Q: The target is the YHS domain-containing (seleno)protein from Marinobacter: MGVTWRFASAENRAKFETNPEAYAPVYGGYCAWAVSQGYLAKGDPKHWTVRDGKLYLNYNQDIQDRWLADTENFIRLGNENWPAVLER

The starting binder is a nanobody: QVQLVESGGGLVQAGGSLRLSCAASGSSISIYVMGWYRQAPGKQRDFLAVINVGGTITYADSVKGRFTISRDNAKNTAYLQMNSLKVEDTAVYYCAATDFTEEITDYWGQGTQVTVSS

Backbone model:
Amino acid sequence: MGVTWRFASAENRAKFETNPEAYAPVYGGYCAWAVSQGYLAKGDPKHWTVRDGKLYLNYNQDIQDRWLADTENFIRLGNENWPAVLER
Amino acid sequence: QVQLVESGGGLVQAGGSLRLSCAASGSSISIYVMGWYRQAPGKQRDFLAVINVGGTITYADSVKGRFTISRDNAKNTAYLQMNSLKVEDTAVYYCAATDFTEEITDYWGQGTQVTVSS
Repeated sequence: MGVTWRFASAENRAKFETNPEAYAPVYGGYCAWAVSQGYLAKGDPKHWTVRDGKLYLNYNQDIQDRWLADTENFIRLGNENWPAVLER
Repeated sequence: QVQLVESGGGLVQAGGSLRLSCAASGSSISIYVMGWYRQAPGKQRDFLAVINVGGTITYADSVKGRFTISRDNAKNTAYLQMNSLKVEDTAVYYCAATDFTEEITDYWGQGTQVTVSS
């Protein structure tokens, strides 16, 4: 089963297909909420969010909803933890 | 593995305060990210606050300045101090412990009702 992407519009999908490097997931594709908490967990491409031109993945729907409830703070924390969180 | 029981809910007038407790058993909370959430009827569950293992805290904007999360690992308990309560804070409040060992696993309590009257 391949990865399934969800785009907000046909325009966003066309932009992705033309320049996929611009849509590489932040945090190396790890779960954005987990990174905000100082941990690594798989990001699931089915649980994507595009915000300010950046692609974020989350672990599942419940985690994505949690992250979306305060996206600005979780992005701030995630950016503070990345890439140092890779050192374990 | 860990079992969580919330307490401290009840009926309170707008402007009042409540302190919720989340007592854990079966495992130490020292290894979990602890969080508080709430759900009003017919709505999705809302994030309120989390405190990670290292003590870093995040609040939802809607409760920042009014709610305070804390943990006491020696008592195996997490807390939510709720001040300046509003009618829109009426919900069932849930505590969760999140484990990141291999996959993200949440352990939830059964919830405690908070009702804020005008």

How does it sit on the target?

A: All structures and outcomes here are computed, not measured, and numbering is sequential along each chain. In the binder's CDR3 loop, F100 rests against target W33, A34, Q37 and Y39, I104 meets target A41, Y59 and I63, and D106 forms a salt bridge with target R66. From the framework, binder Y37 hydrogen-bonds to that arginine, while binder F47 lies against target A69 and F74.

Q: If we introduce D106→Q, should we expect the binder to improve?

A: No, expect a steep decline. Glutamine lacks the negative charge that pairs with target R66, and the candidate has no reliable predicted placement, suggesting that the salt bridge anchors the binder.

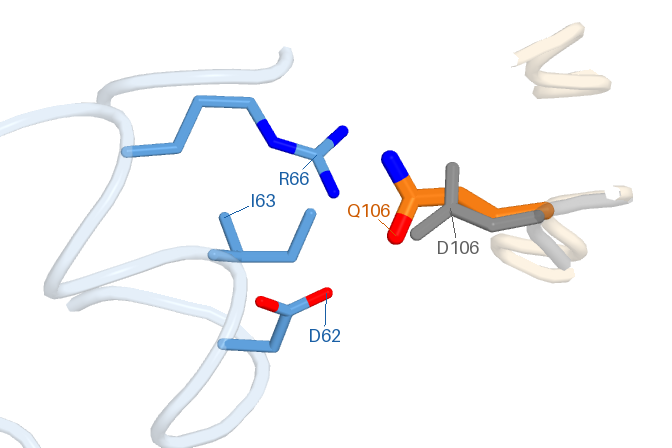
D106→Q is overlaid on the earlier pose, with the old side chain gray, the new one orange and target D62, I63 and R66 blue. Throughout, dashed lines are the polar contacts of just the one model drawn; the text goes by what most predictions agree on, which may be fewer bonds.

Q: True or false: V53→F would outperform the running best.

A: False, it is predicted to underperform. In CDR2, valine only grazes target Y39, whereas phenylalanine packs against it, and binder T98 gains a hydrogen bond to target R66. These added contacts leave the decline unexplained.

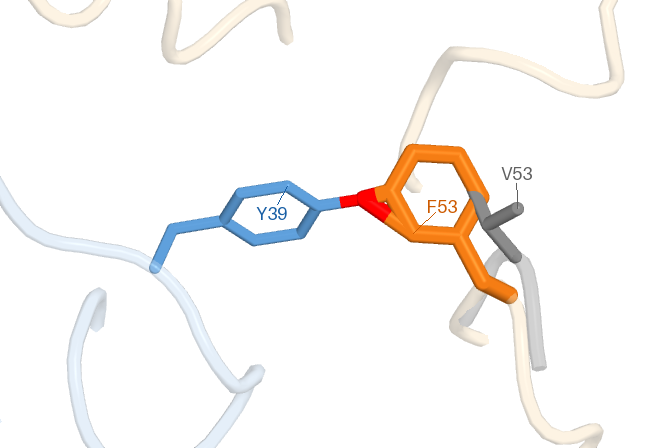
V53→F is shown beside target Y39.

Q: Rate V33→M + N52→Y + I104→L: helps, hurts, or neutral?

A: It hurts badly in the prediction. Beforehand, binder V33 touches target Q37 and Y39, binder N52 skims target Q37, and binder I104 occupies a hydrophobic patch. Afterwards no dependable pose emerges, and no single edit can be blamed.

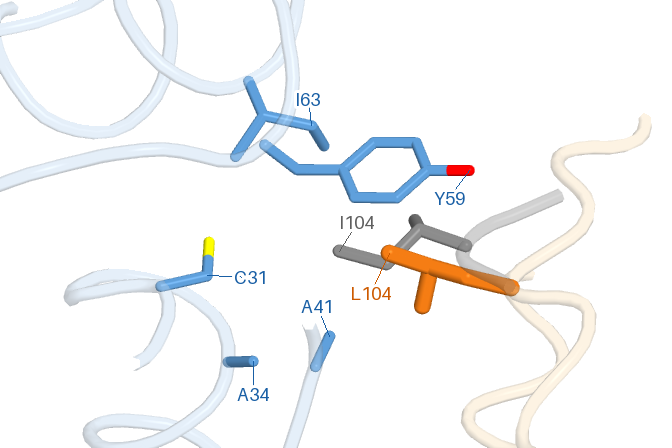
I104→L is overlaid on the earlier pose near target A41, Y59 and I63.

Q: Should we expect F100→W to improve the binder?

A: No, expect a large decline. Tryptophan is still aromatic, but the candidate cannot be placed with confidence. Its larger ring may not fit where phenylalanine nestles between target W33 and Y39.

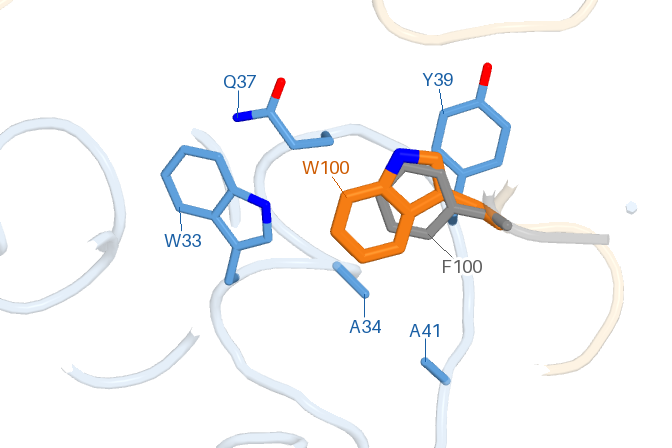
F100→W is shown among target W33, A34, Q37 and Y39.

Q: True or false: T58→S would beat the running best.

A: True, it is predicted to win, and it becomes the running best. This CDR2 residue loses a methyl group and its contact with target F74 but still touches target L77, while binder I104 gains target W33. The smaller side chain may let the binder settle more comfortably.

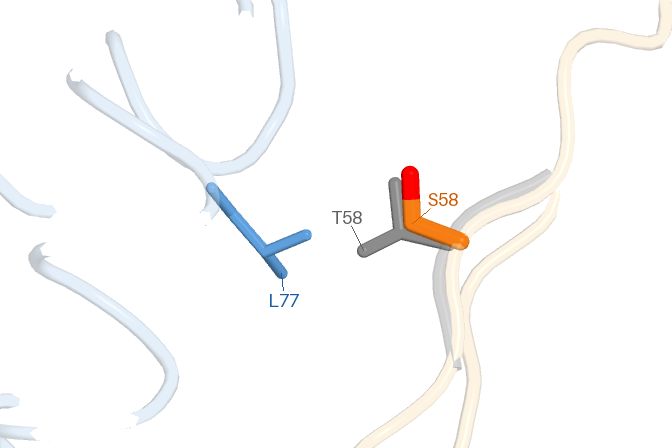
T58→S is shown near target L77, with the old binder overlaid on the new pose.

Q: Does E103→G help, hurt, or make no difference?

A: It is predicted to help, and joins T58→S in the running best. Glutamate hydrogen-bonds to target Y59 and packs against it, whereas glycine merely brushes target A41 and Y59. The contacts don't explain the gain, though glycine's flexibility may relax CDR3.

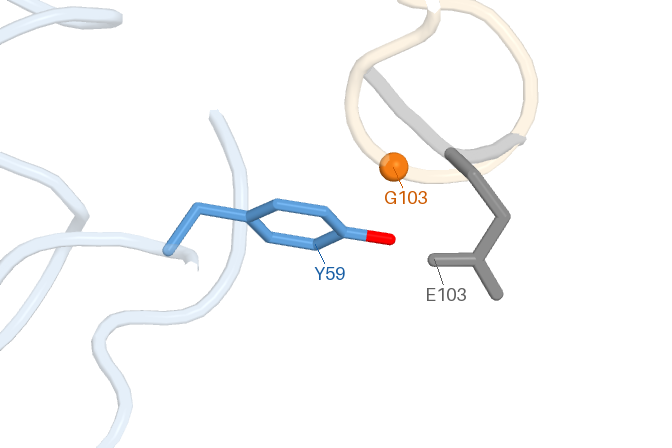
E103→G is shown beside target Y59.

Q: If we introduce D106→S, should we expect improvement?

A: No, expect a sharp drop, with no trustworthy pose. Serine is polar but short and uncharged, so it cannot form the salt bridge with target R66.

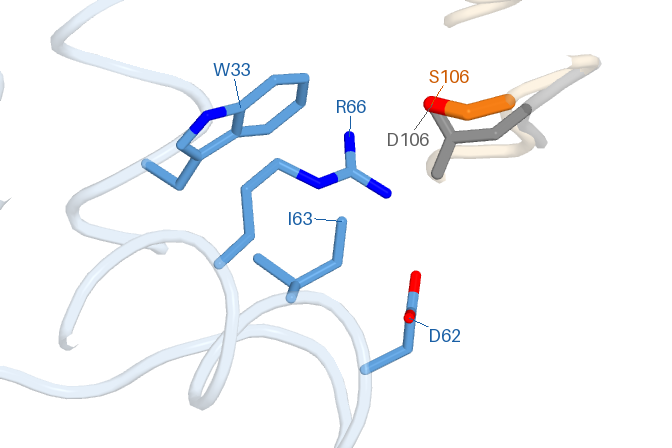
D106→S is overlaid on the earlier pose near target W33, D62, I63 and R66.

Q: True or false: the binder edit Y59→K would outperform the running best.

A: False, a tie is predicted, so tyrosine stays. Both residues hydrogen-bond to target R76 through the backbone, which probably makes this side-chain swap unimportant.

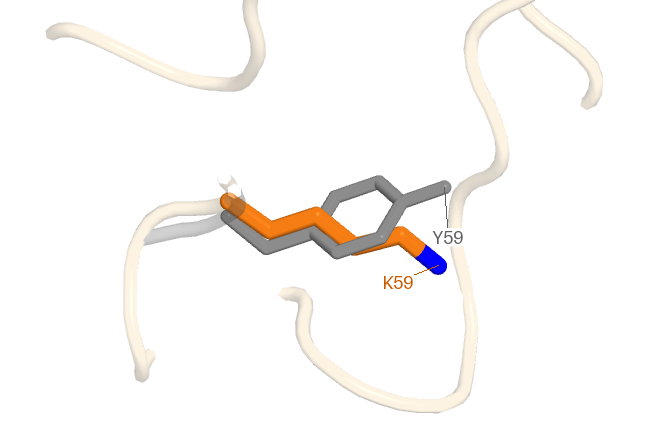
Binder Y59→K is shown with no target residue near enough to draw.

Q: How would you rate F100→Q?

A: It is expected to hurt greatly. Glutamine keeps target Y39 but gives up target W33, A34 and Q37. The running best's contacts from binder N52 and V53 to target Y39 also disappear. A flexible amide seems a poor replacement for the flat, nonpolar ring.

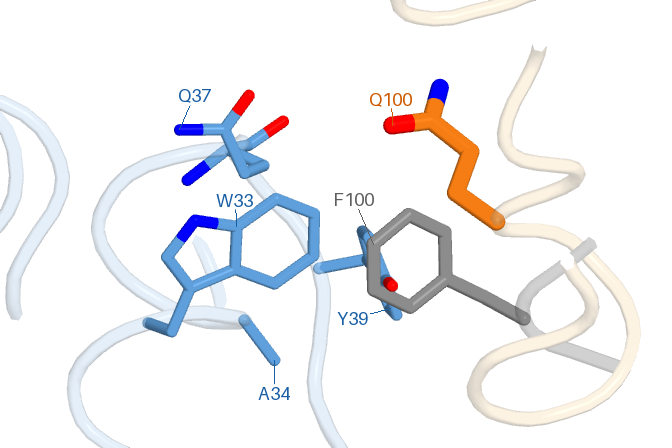
F100→Q is shown among target W33, A34, Q37 and Y39.

Q: Should we expect a gain from D106→N?

A: No, expect a large loss, again without a reliable pose. Asparagine is nearly aspartate's size and shape but neutral, making this the clearest sign that the charge facing target R66 matters.

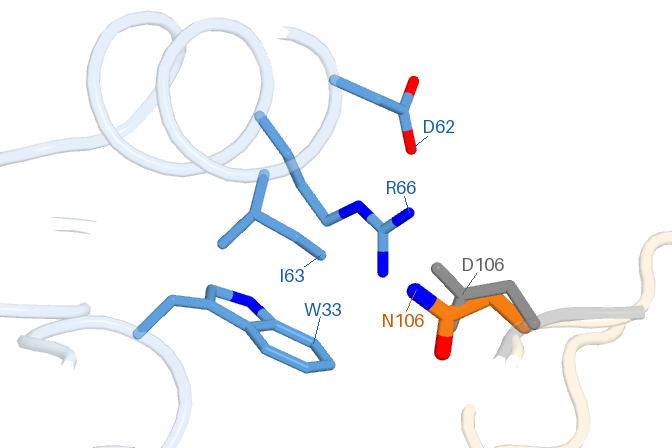
D106→N is overlaid on the earlier pose near target W33, D62, I63 and R66.

Q: True or false: D106→W would beat the running best.

A: False, it is predicted to fall far behind. A bulky, uncharged ring replaces the partner of target R66, and no convincing binding arrangement appears.

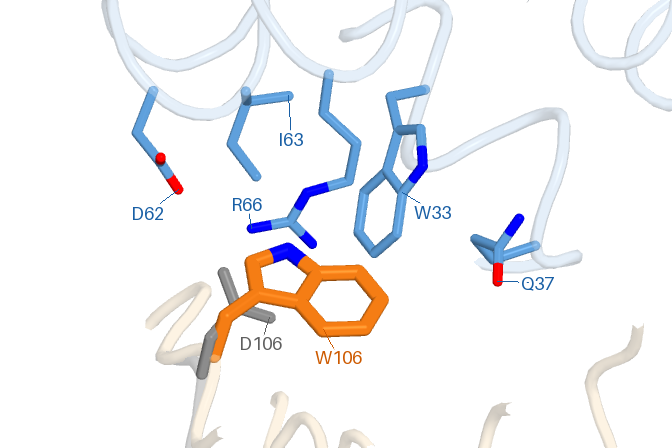
D106→W is overlaid on the earlier pose near target W33, Q37, I63 and R66.

Q: Rate Y59→F + G103→F + I104→V in the binder: helps, hurts, or neutral?

A: It hurts severely in the prediction. The pose shifts, and binder position 59 loses its backbone hydrogen bond to target R76. Binder F103 hardly reaches target Y59, while the shorter V104 keeps target Y59 and I63 but loses target W33 and A41. Poorer hydrophobic filling may contribute, but the edits cannot be separated.

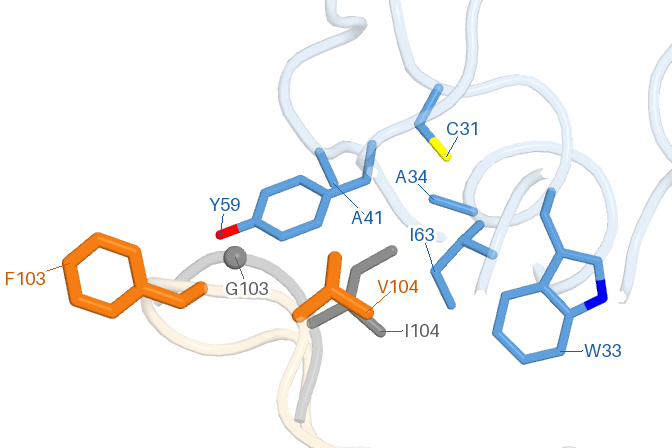
I104→V + G103→F is shown with target W33, A41, Y59 and I63.

Q: Would the binder be expected to improve with Y59→I + G103→V + I104→W?

A: No, expect a steep decline, with the binder's placement left uncertain. Tryptophan may overfill isoleucine's site by target A41 and I63, or valine may restrict the loop where glycine was, but neither effect is isolated.

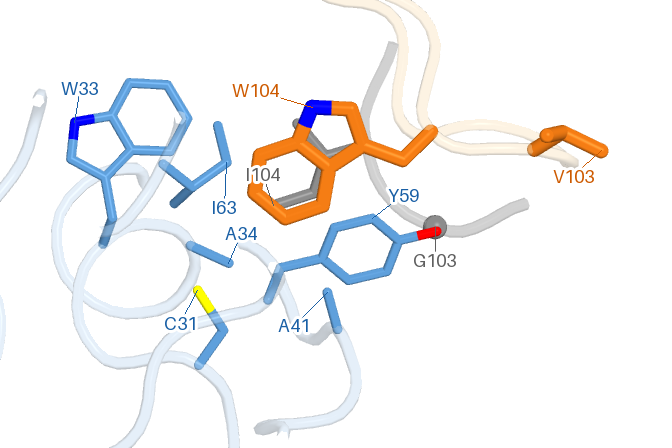
I104→W + G103→V is shown with target W33, A41, Y59 and I63.

Q: True or false: V53→I would outperform the running best.

A: False, the two are predicted to be about level, so valine stays. The backbone hydrogen bond to target Y39 persists, and the extra carbon apparently adds little.

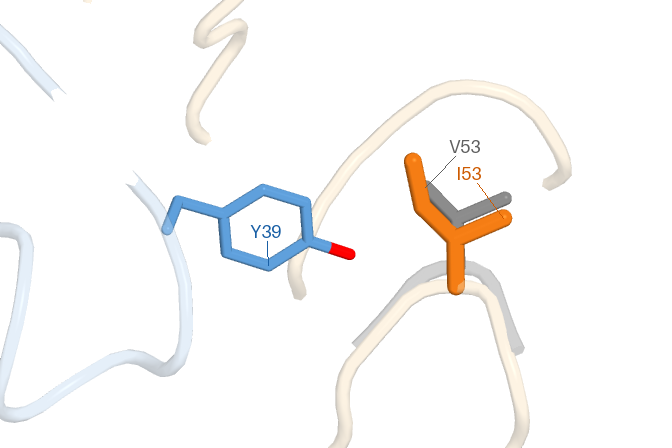
V53→I is shown beside target Y39.

Q: Is D106→R helpful, harmful, or neutral?

A: It is predicted to be very harmful, leaving no credible pose. A positive charge now stands where aspartate paired with target R66, presumably turning attraction into repulsion.

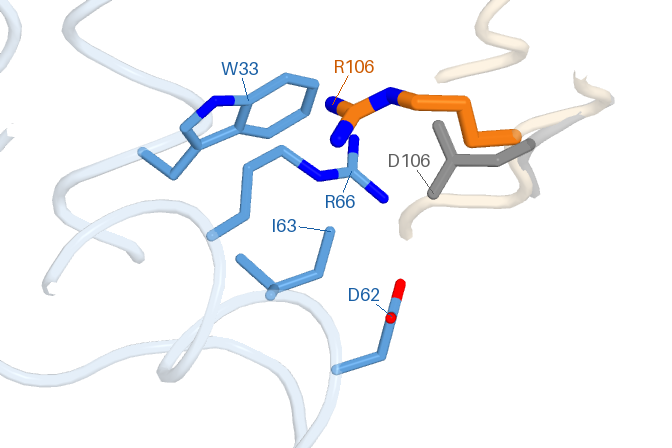
D106→R is overlaid on the earlier pose near target W33, D62, I63 and R66.

Q: If we introduce G54→A + T101→G + G103→E, should we expect improvement?

A: No, expect a decline. Binder positions 54 and 101 make no consistent contact before or after. Glutamate recovers its hydrogen bond to target Y59, but the pose moves: binder N52 and V53 lose their contacts with target Y39, and binder S58 leaves target L77. Meanwhile binder V33 gains target Q37, and binder Y37 and F47 gain contacts with target R66. The result fits the earlier preference for glycine at 103, though the other edits may contribute.

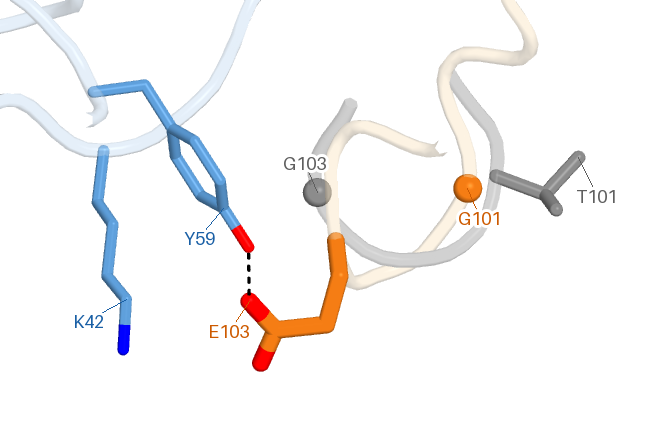
G103→E + T101→G is shown with target K42 and Y59.

Q: True or false: V33→Y would beat the running best.

A: False, it is predicted to do far worse. This CDR1 residue now reaches target Q37 as well as Y39, but binder N52 and V53 lose their hold on target Y39. The large ring may crowd out its neighbors.

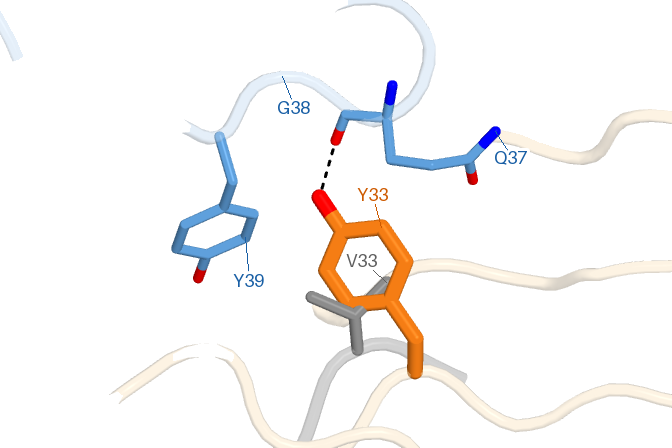
V33→Y is shown with target Q37, G38 and Y39.

Q: Rate T56→D + I57→T + E102→D: helps, hurts, or neutral?

A: It is predicted to help, and the candidate becomes the running best. Binder positions 56 and 57 previously made no lasting contact. Now D56 rests against target L77 and T57 forms a backbone hydrogen bond to target N73, while binder position 102 still only skims target Y59.

The pose shifts too: binder V33, N52 and V53 lose contacts with target Y39, binder V33 gains target Q37, and binder Y37 and F47 gain contacts with target R66. Similar shifts occur in losing candidates, so the new CDR2 contacts are a likelier explanation, though no edit can be credited alone.

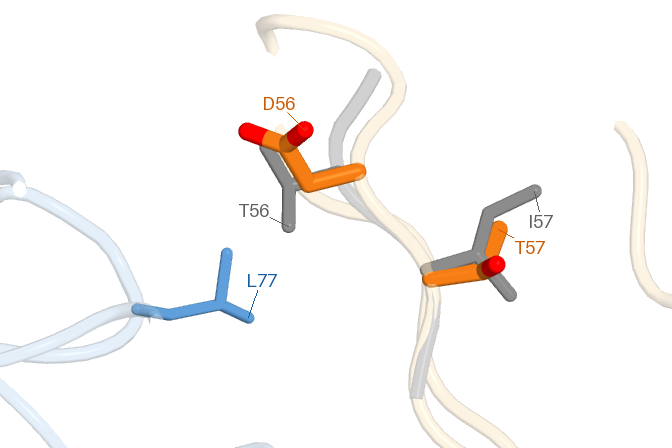
T56→D + I57→T is shown near target L77, with the old binder overlaid on the new pose.

Q: Which design is best overall?

A: It carries T56→D + I57→T + T58→S + E102→D + E103→G, has a confidently modelled interface, and is predicted to bind far better than the start. Its sequence is: QVQLVESGGGLVQAGGSLRLSCAASGSSISIYVMGWYRQAPGKQRDFLAVINVGGDTSYADSVKGRFTISRDNAKNTAYLQMNSLKVEDTAVYYCAATDFTDGITDYWGQGTQVTVSS

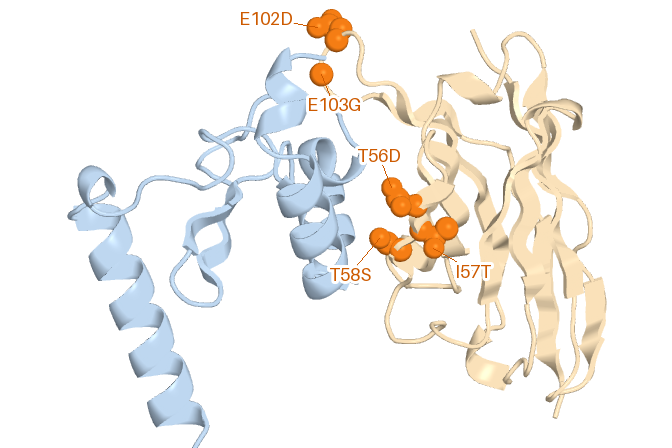
The whole final complex has the target in pale blue, the binder in pale orange and the side chains that differ from the start as orange spheres.

Q: What does this target want from a binder?

A: The predictions favor aspartate at binder 106 to pair with target R66, and phenylalanine at 100 against target W33, A34, Q37 and Y39. They favor glycine over glutamate at binder 103, beside a hydrophobic I104 that is only ever edited alongside other positions.

In CDR2 they favor serine at 58, along with D56 and T57 as introduced together with CDR3's D102. These small polar CDR2 residues meet target D70, N73, F74 and L77. The framework supports them, with binder Y37 and F47 on target R66, binder F47 and V50 on target F74, and binder K64 forming a salt bridge with target D70.

The predictions argue against neutralizing or reversing the charge at binder 106, putting a larger ring or an amide at 100, or placing aromatic bulk at 33 or 53, even where it adds contacts.